Q: The target is an anti-anti-sigma factor from the Bacteroidota/Chlorobiota group: MEFKTENIELNGQTFTSVILDDESPGLSKLSELKQIILEKLETGQKFIAIDLGSVSNMNSSGLGILISCLKSVKEFQGEFVLLNPCDKLRHIFQITKLDSVFNII

The starting binder, and our first lead, is a nanobody: QVQLVESGGGLVQAGGSLTLSCVASGRTFGIVAIGWFRQAPGKEREFVAAIYILVDHTNYADSVKGRFTISRDDAKNTVYLQMNSLKPEETAVYYCAAWDLGIGSPVGDIYHYWGQGTQVTVSS

Predicted complex (target, then binder):
Amino acid sequence: MEFKTENIELNGQTFTSVILDDESPGLSKLSELKQIILEKLETGQKFIAIDLGSVSNMNSSGLGILISCLKSVKEFQGEFVLLNPCDKLRHIFQITKLDSVFNII
Amino acid sequence: QVQLVESGGGLVQAGGSLTLSCVASGRTFGIVAIGWFRQAPGKEREFVAAIYILVDHTNYADSVKGRFTISRDDAKNTVYLQMNSLKPEETAVYYCAAWDLGIGSPVGDIYHYWGQGTQVTVSS
């Protein structure tokens, strides 16, 4: 499982940003993302971001995996942020009511 | 397979209160969220409230905020909708619905299992 990652600063805190470089990630790709996030949490990286800048679509299973990622980060007492969603993906979060669940920047 | 059964509907005067129950059974381990929806005659079904069980988060339609409360009892696999200060325009069939992680669908259809509905009638 390989995802490009980088460190970024958000409000004075360093986050590990995992880049989701897939326009329409399926369940398999998002399950791999979840696994990478778990590995980072287990090594002490509790401030996690996912960069959604390349994503334009996601189905209900994919959204469910993102909720599962949030759950894991909260269990490690960390913070979880979604970065750079395009207008289409922001609309998906709005119609599914997930814009109140996630911290979106 | 998940089955959802609503109860608690009935006739109530405007300004009154009702509590709806949604009991879930079957393979419930994949459920991400339970939502309440309502449909008045001749209208499209509309969102009322949801509880995102996985992250313990609640969400409400603007029209019901401050009056309705969604909650759960995990031991009974039951989600409740407490409805206070009911208005006549809230007369509808109320449905509970479940979002299952294991089912991929378009985002307009994320709730995969639906109950039969329970009638709520608010008299003026």

Where do they meet?

A: Mostly on target helices, where Leu63, Ile67, Leu70, Ile92, Leu98 and Val101 offer hydrophobic surface, and Ser60, Ser61 and Ser100 offer hydrogen bonds. The binder's CDR2 loop lies against target Ile67 to Lys74 and Thr96 to Val101. Its CDR3 loop bonds to target Ser60 and Ser61, largely through its backbone, and sets its own Trp99 against the hydrophobic surface. Every structure and effect on binding described here comes from computation, not from experiment.

Q: Is a design with the binder substitutions Tyr52Pro and Ile103Val predicted to retain less affinity than the start?

A: Yes, far less. Binder Tyr52 normally rests on target Leu98 and Val101, while binder Ile103 bonds through its backbone to target Ser60 and Ser61. The variant has no reliable pose. Proline may distort CDR2 as well as removing the aromatic ring, but the two substitutions cannot be separated.

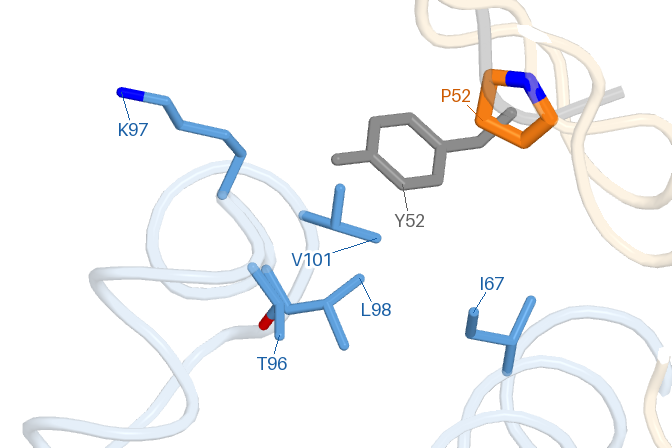
Tyr52Pro near target Thr96, Leu98 and Val101, with the old side chain gray, the new one orange and target residues blue. The close-ups each come from a single predicted structure, whose polar contacts are dashed; a bond that most other predictions lack is treated as absent in the text.

Q: True or false: compared with the start, Ile110Leu changes predicted binding very little.

A: False; it improves, and this design becomes the current lead. Both side chains at this CDR3 position touch target Ser60 and Thr96, so the contacts do not explain the gain. Leucine branches farther from the backbone and may fit the same space more comfortably.

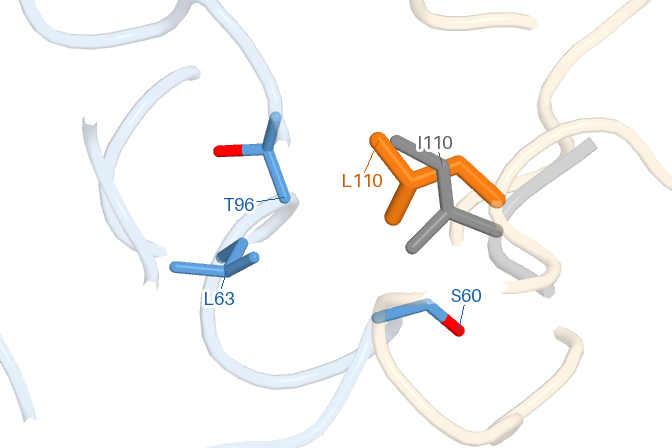
Ile110Leu beside target Ser60, Leu63 and Thr96.

Q: Is Leu101Phe with Gly104His a favourable change?

A: No, it is predicted to be unfavourable. In CDR3, His104 gains a hydrogen bond to target Ser61, but Phe101 loses leucine's packing against target Gly64 and Ile65. Binder Trp99 also loses its bond to target Ser60, suggesting that the larger rings shift the loop.

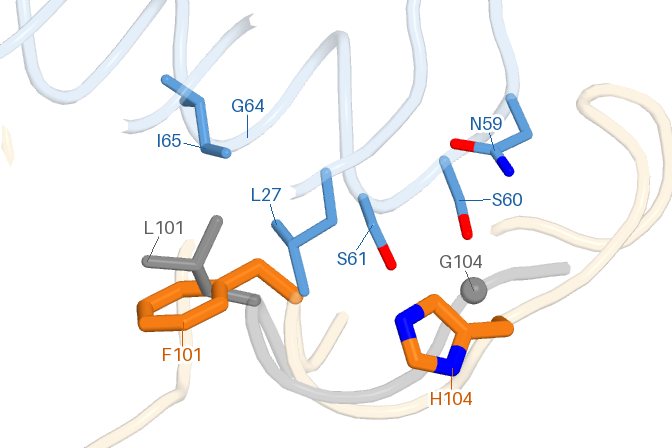
Leu101Phe and Gly104His near target Ser61, Gly64 and Ile65.

Q: Does the design with Val32Thr, Asn59Thr, Ile103Leu and Leu110Phe retain less affinity than the current lead?

A: Yes, far less is predicted. In CDR2, Thr59 keeps a hydrogen bond to target Ser100 but lacks asparagine's bond to the backbone of target Lys97. Binder Phe110 reaches target Leu63, while binder Val107 slips from target Asn59 and Thr96 toward Ile95. The ring may crowd its neighbour, though no single substitution can be blamed.

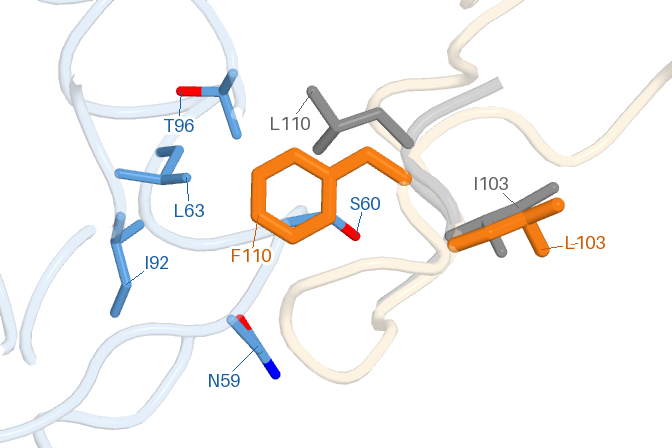
Leu110Phe and Ile103Leu near target Ser60, Leu63 and Thr96.

Q: True or false: Ile103Phe, Ser105Gly, Leu110Glu and His112Arg together change binding very little.

A: False; predicted binding deteriorates sharply. These CDR3 changes cost target Ser60 its hydrogen bonds from the binder's Ser105 hydroxyl and position 103 backbone, along with packing from binder Leu110. Glutamate also puts a charge against target Thr96, where partial burial may be costly.

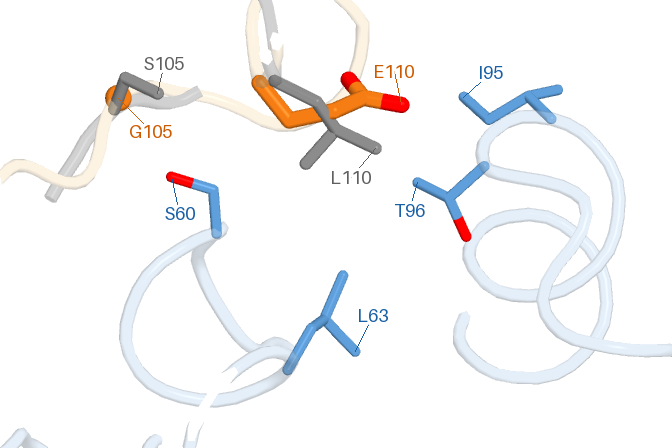
Ser105Gly and Leu110Glu near target Ser60, Leu63 and Thr96.

Q: Would Tyr52Asp, Val55Phe, Leu101Phe and Ser105Leu favour binding?

A: No, the prediction is strongly unfavourable, with no dependable pose. In the current lead, Tyr52 covers target Leu98 and Val101, and binder Val55 fits against target Ile67, Leu70 and Lys71. A charge at the first position and extra bulk at the second could both disturb this largely nonpolar contact.

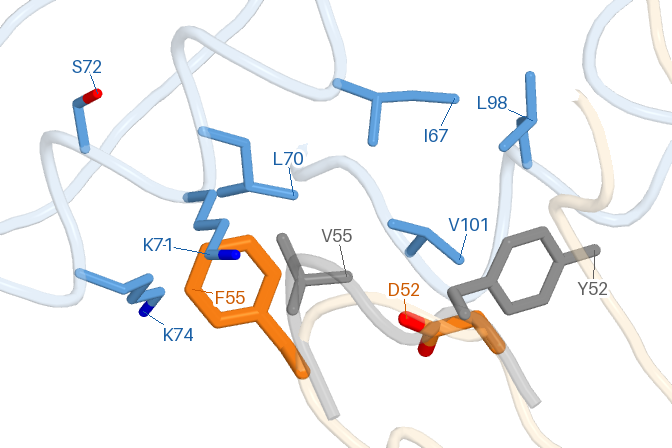
Val55Phe and Tyr52Asp near target Ile67, Leu70, Lys71 and Leu98.

Q: Does the design with Val55Ile, Leu101Gln, Ile103Leu and Ser105Leu retain less predicted affinity?

A: Yes, it retains less. Binder Ile55 reaches target Val101 but gives up a backbone bond to target Lys74. In CDR3, polar Gln101 loses the packing on target Gly64 and Ile65, and binder positions 103 and 105 each lose a bond to target Ser60. Those losses plausibly outweigh the added contact.

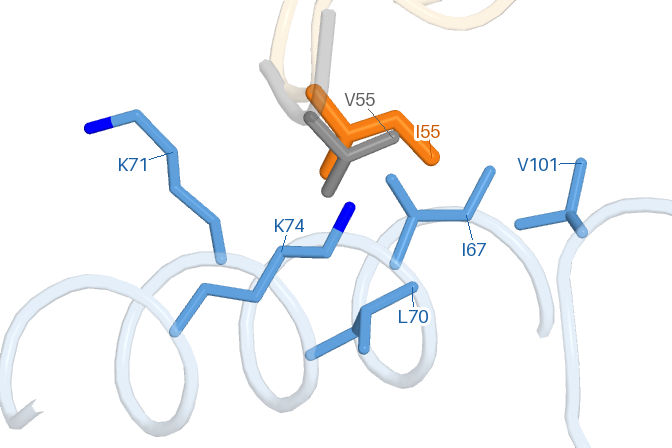
Val55Ile beside target Ile67, Leu70, Lys71, Lys74 and Val101.

Q: True or false: Tyr52Phe alone changes predicted binding very little.

A: True, so the current lead stays. The ring still covers target Leu98 and Val101 and now also meets target Ile67 and Lys97, while binder Val55 and Asn59 each lose a hydrogen bond. The tyrosine hydroxyl appears dispensable on this hydrophobic patch.

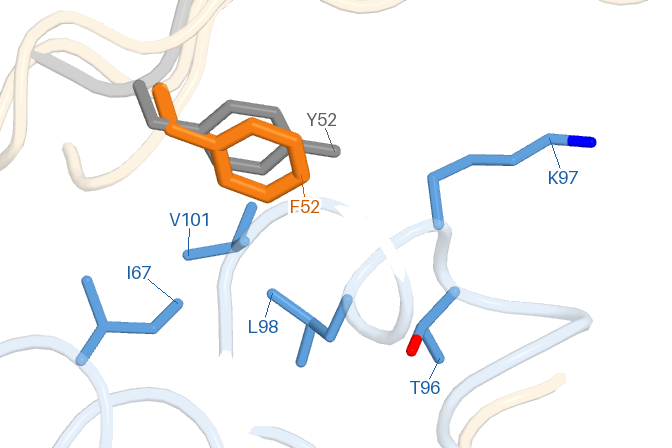
Tyr52Phe among target Ile67, Lys97, Leu98 and Val101.

Q: Is Trp99Ser a favourable substitution?

A: No, it is computed to be highly unfavourable. Binder Trp99 spans target Leu63, Ile67 and Leu98 and hydrogen-bonds to the backbone of target Ser60. Serine is too small to cover that surface, and no trustworthy pose emerges. As the only change, it points to tryptophan as an anchor.

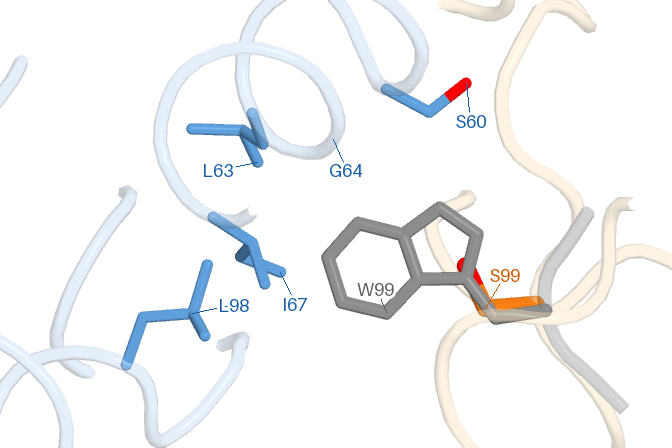
Trp99Ser near target Ser60, Leu63, Ile67 and Leu98.

Q: Does Tyr52Phe with Ile103Tyr retain less affinity than the current lead?

A: Yes, less is expected. Binder Tyr103 keeps the backbone bond to target Ser60 but adds no contact, and binder Val107 leaves target Thr96. Since Tyr52Phe alone is about neutral, Ile103Tyr is the likelier cause, perhaps through a change in loop shape.

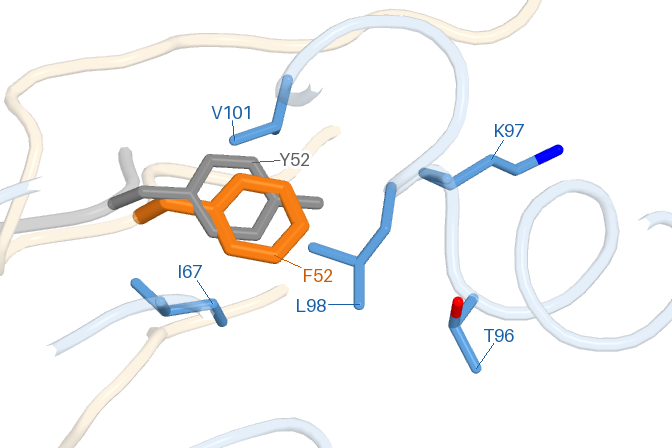
Tyr52Phe beside target Lys97, Leu98 and Val101.

Q: True or false: Leu54Val, Leu101Phe, Gly104Asp and Val107Lys leave binding much as it is.

A: False; modelled binding deteriorates greatly. Binder Val107 packs against target Asn59, Leu63, Ile92 and Thr96, whereas charged lysine finds no stable contact. The shorter binder Val54 loses target Ile67. Binder Asp104 adds bonds to target Asn59 and Ser61, but binder Ser105 loses bonds to target Ser60. New hydrogen bonds need not repay what is disrupted around them.

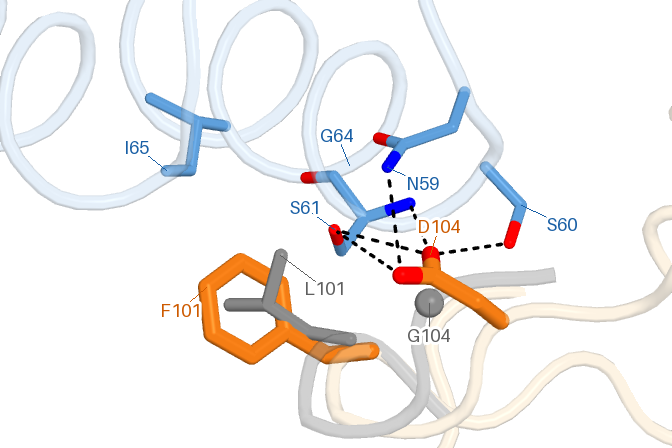
Leu101Phe and Gly104Asp near target Asn59, Ser61 and Gly64.

Q: Are Tyr52Phe, Leu54Phe, His57Gly and Val107Tyr favourable together?

A: No, they are predicted to be very unfavourable. Glycine removes the CDR2 histidine that bonds to target Ser100 and touches target Val101, and tyrosine may be too large for the place binder Val107 occupies. The pose is too uncertain to confirm either explanation.

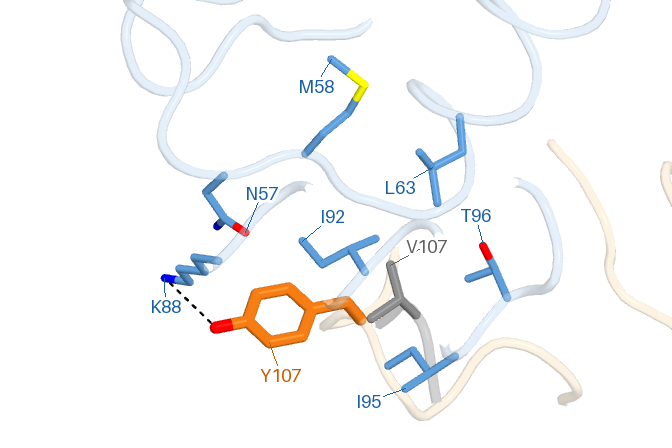
Val107Tyr near target Leu63, Ile92, Ile95 and Thr96.

Q: Does the design with Gly104Ala and Val107Pro retain less affinity?

A: No, it is predicted to hold more, and both substitutions join Ile110Leu in the current lead. Where glycine only grazes the target, Ala104 makes a backbone bond to target Ser61. Binder Pro107 keeps only target Ile92 among valine's partners. Both changes restrict the backbone and may hold CDR3 in its binding shape, though neither is tested alone.

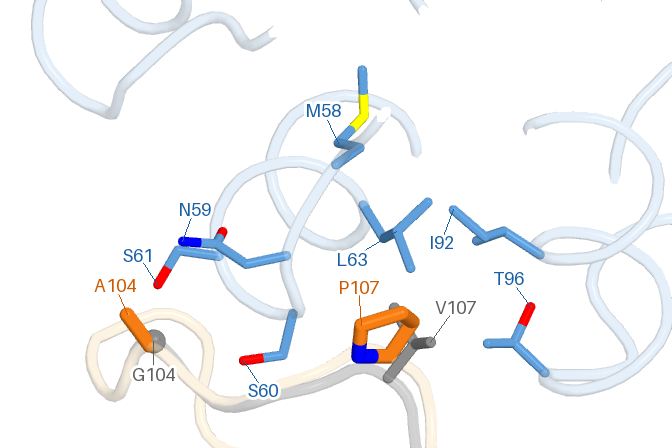
Val107Pro and Gly104Ala near target Ser61, Leu63 and Ile92.

Q: True or false: against this lead, Gly102Pro, Ile103Val, Ser105Phe and Gly108Ser change binding very little.

A: False; predicted binding falls steeply. Binder Phe105 has no hydroxyl for target Ser60, binder Val103 loses the backbone bond to target Ser61, and binder Leu101 comes off target Ile65. The two CDR3 glycines hardly meet the target, so replacing them may matter mainly for loop geometry.

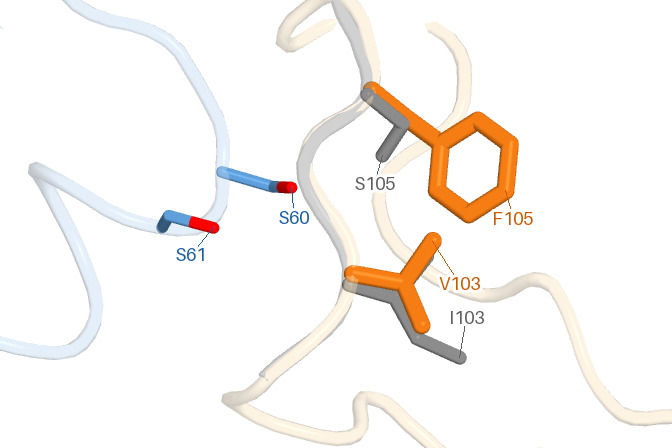
Ser105Phe and Ile103Val beside target Ser60 and Ser61.

Q: Is Tyr52Phe with Ser105Thr a favourable change?

A: No, it is modelled as unfavourable. Threonine preserves serine's hydrogen bonds to target Ser60, but binder Ile103 loses its bond to target Ser61, and binder Asn59 trades its bond to target Lys97 for packing. Threonine's extra methyl group may nudge the loop, although the cause is uncertain.

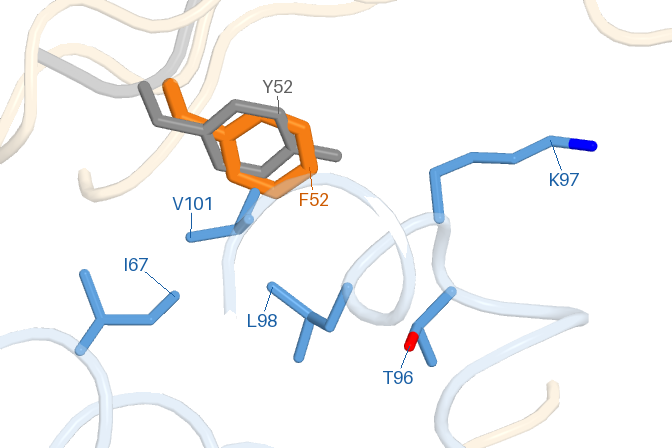
Tyr52Phe near target Ile67, Lys97, Leu98 and Val101.

Q: Does the design with Tyr52Phe, Leu101Pro, Ser105Thr and His112Gln retain less affinity than the current lead?

A: No, it holds more in the prediction, and all four substitutions carry forward. Binder Pro101 keeps the backbone bond to target Ser61 and the contact with target Gly64, but not Ile65. Binder Gln112, like histidine, only brushes target Ser60. Comparison with the previous design points to Leu101Pro, His112Gln or both. The contacts do not explain the gain; proline may stiffen CDR3.

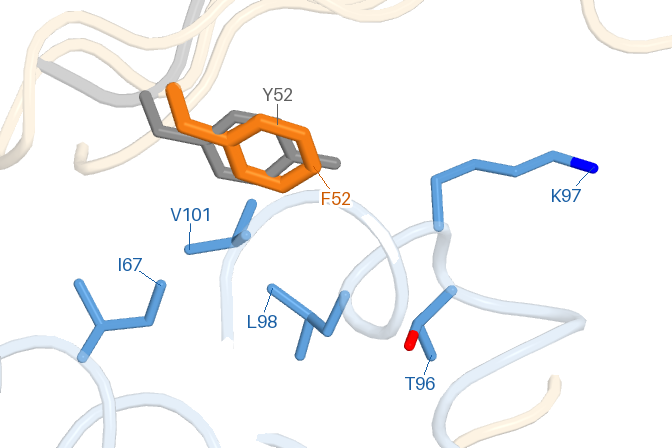
Tyr52Phe with target Thr96, Lys97, Leu98 and Val101.

Q: True or false: Pro101Tyr with Leu110Ala changes predicted binding very little.

A: True, and the current lead is kept. Binder Tyr101 regains contact with target Ile65, while the small binder Ala110 gives up leucine's packing on target Ser60 and Thr96. A gain and a loss may cancel, or both effects may be small.

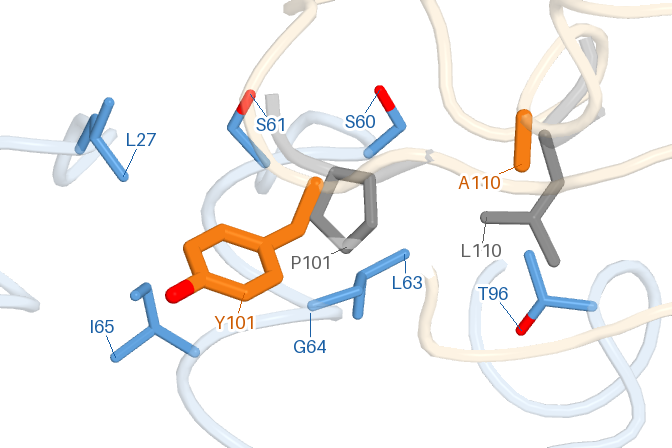
Pro101Tyr and Leu110Ala near target Ser60, Gly64, Ile65 and Thr96.

Q: Would Phe52His, Asn59Phe, Gly108Ile and Leu110Glu be favourable?

A: No, predicted binding is far weaker, and the binder cannot be placed with confidence. Histidine brings polarity to the ring covering target Leu98 and Val101, binder Phe59 cannot supply asparagine's bond to target Ser100, and glutamate replaces a nonpolar contact with a charge. Any of these could contribute.

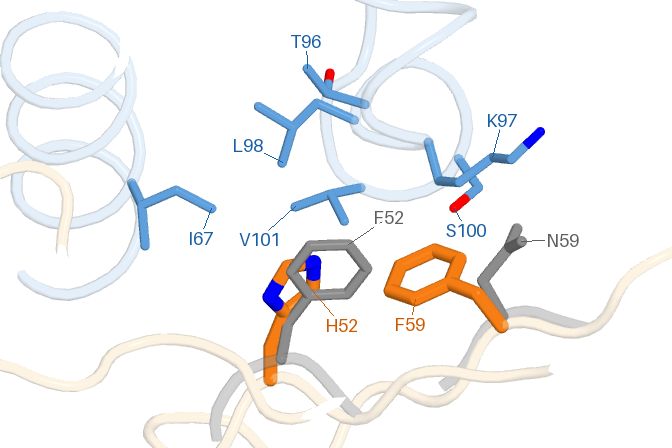
Phe52His and Asn59Phe, laid onto the earlier design's pose, near target Lys97, Leu98, Ser100 and Val101.

Q: Does Pro101Tyr with Ile103Tyr retain less affinity than the current lead?

A: Yes, far less is predicted. The contacts do not show why: binder Tyr101 adds target Ile65, and binder Tyr103 keeps its backbone bond to target Ser60. Pro101Tyr is tolerated alongside Leu110Ala, whereas both designs containing Ile103Tyr lose ground, so suspicion falls on position 103.

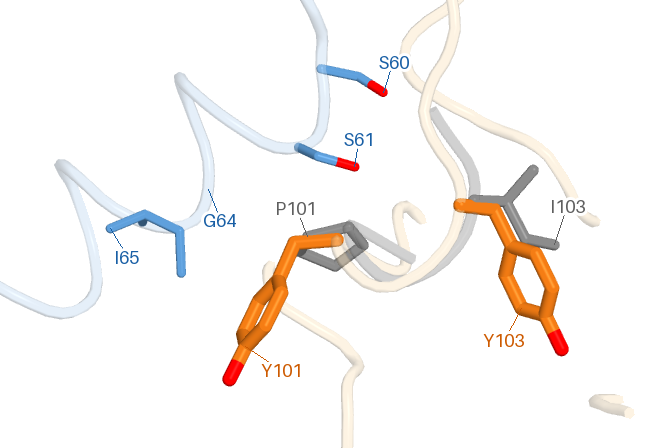
Pro101Tyr and Ile103Tyr near target Ser60, Ser61, Gly64 and Ile65.

Q: Which design is best overall?

A: The one carrying Tyr52Phe, Leu101Pro, Gly104Ala, Ser105Thr, Val107Pro, Ile110Leu and His112Gln. It is predicted to bind far better than the start, with a confidently modelled interface. Its sequence is: QVQLVESGGGLVQAGGSLTLSCVASGRTFGIVAIGWFRQAPGKEREFVAAIFILVDHTNYADSVKGRFTISRDDAKNTVYLQMNSLKPEETAVYYCAAWDPGIATPPGDLYQYWGQGTQVTVSS

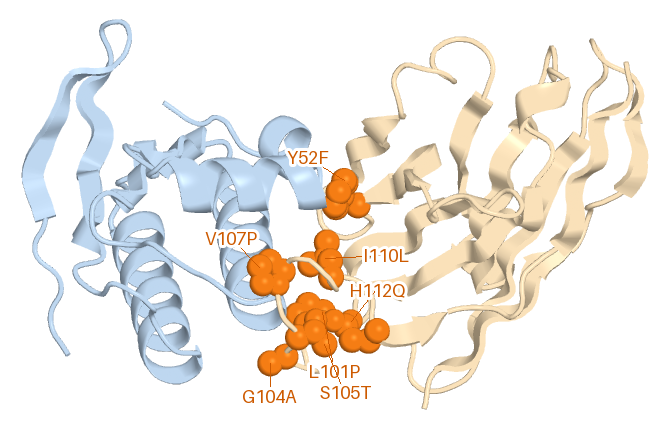
The whole final complex, with the target pale blue, the binder pale orange and the side chains that differ from the start as orange spheres.

Q: What does this target want from a binder?

A: The predictions favour aromatic cover for its hydrophobic surface: binder Trp99 over target Leu63, Ile67 and Leu98, and phenylalanine or tyrosine at binder position 52 over target Leu98 and Val101. The best design also keeps its aliphatic Leu54 and Val55 against the helix bearing target Lys71, and its polar His57 and Asn59 bonded to target Ser100.

In CDR3, they favour a backbone that bonds to target Ser60 and Ser61, a small hydroxyl side chain at binder position 105, and leucine over isoleucine at 110. Binder Pro101, Ala104 and Pro107 arrive in improved combinations, which suggests that a firmer loop can matter more than extra contacts.

The clearest thing to avoid is shrinking binder Trp99 to serine. Designs also fare worse with charges at binder positions 52, 107 or 110, without the hydroxyl at 105, or with Ile103 replaced, though that evidence comes only from combined substitutions.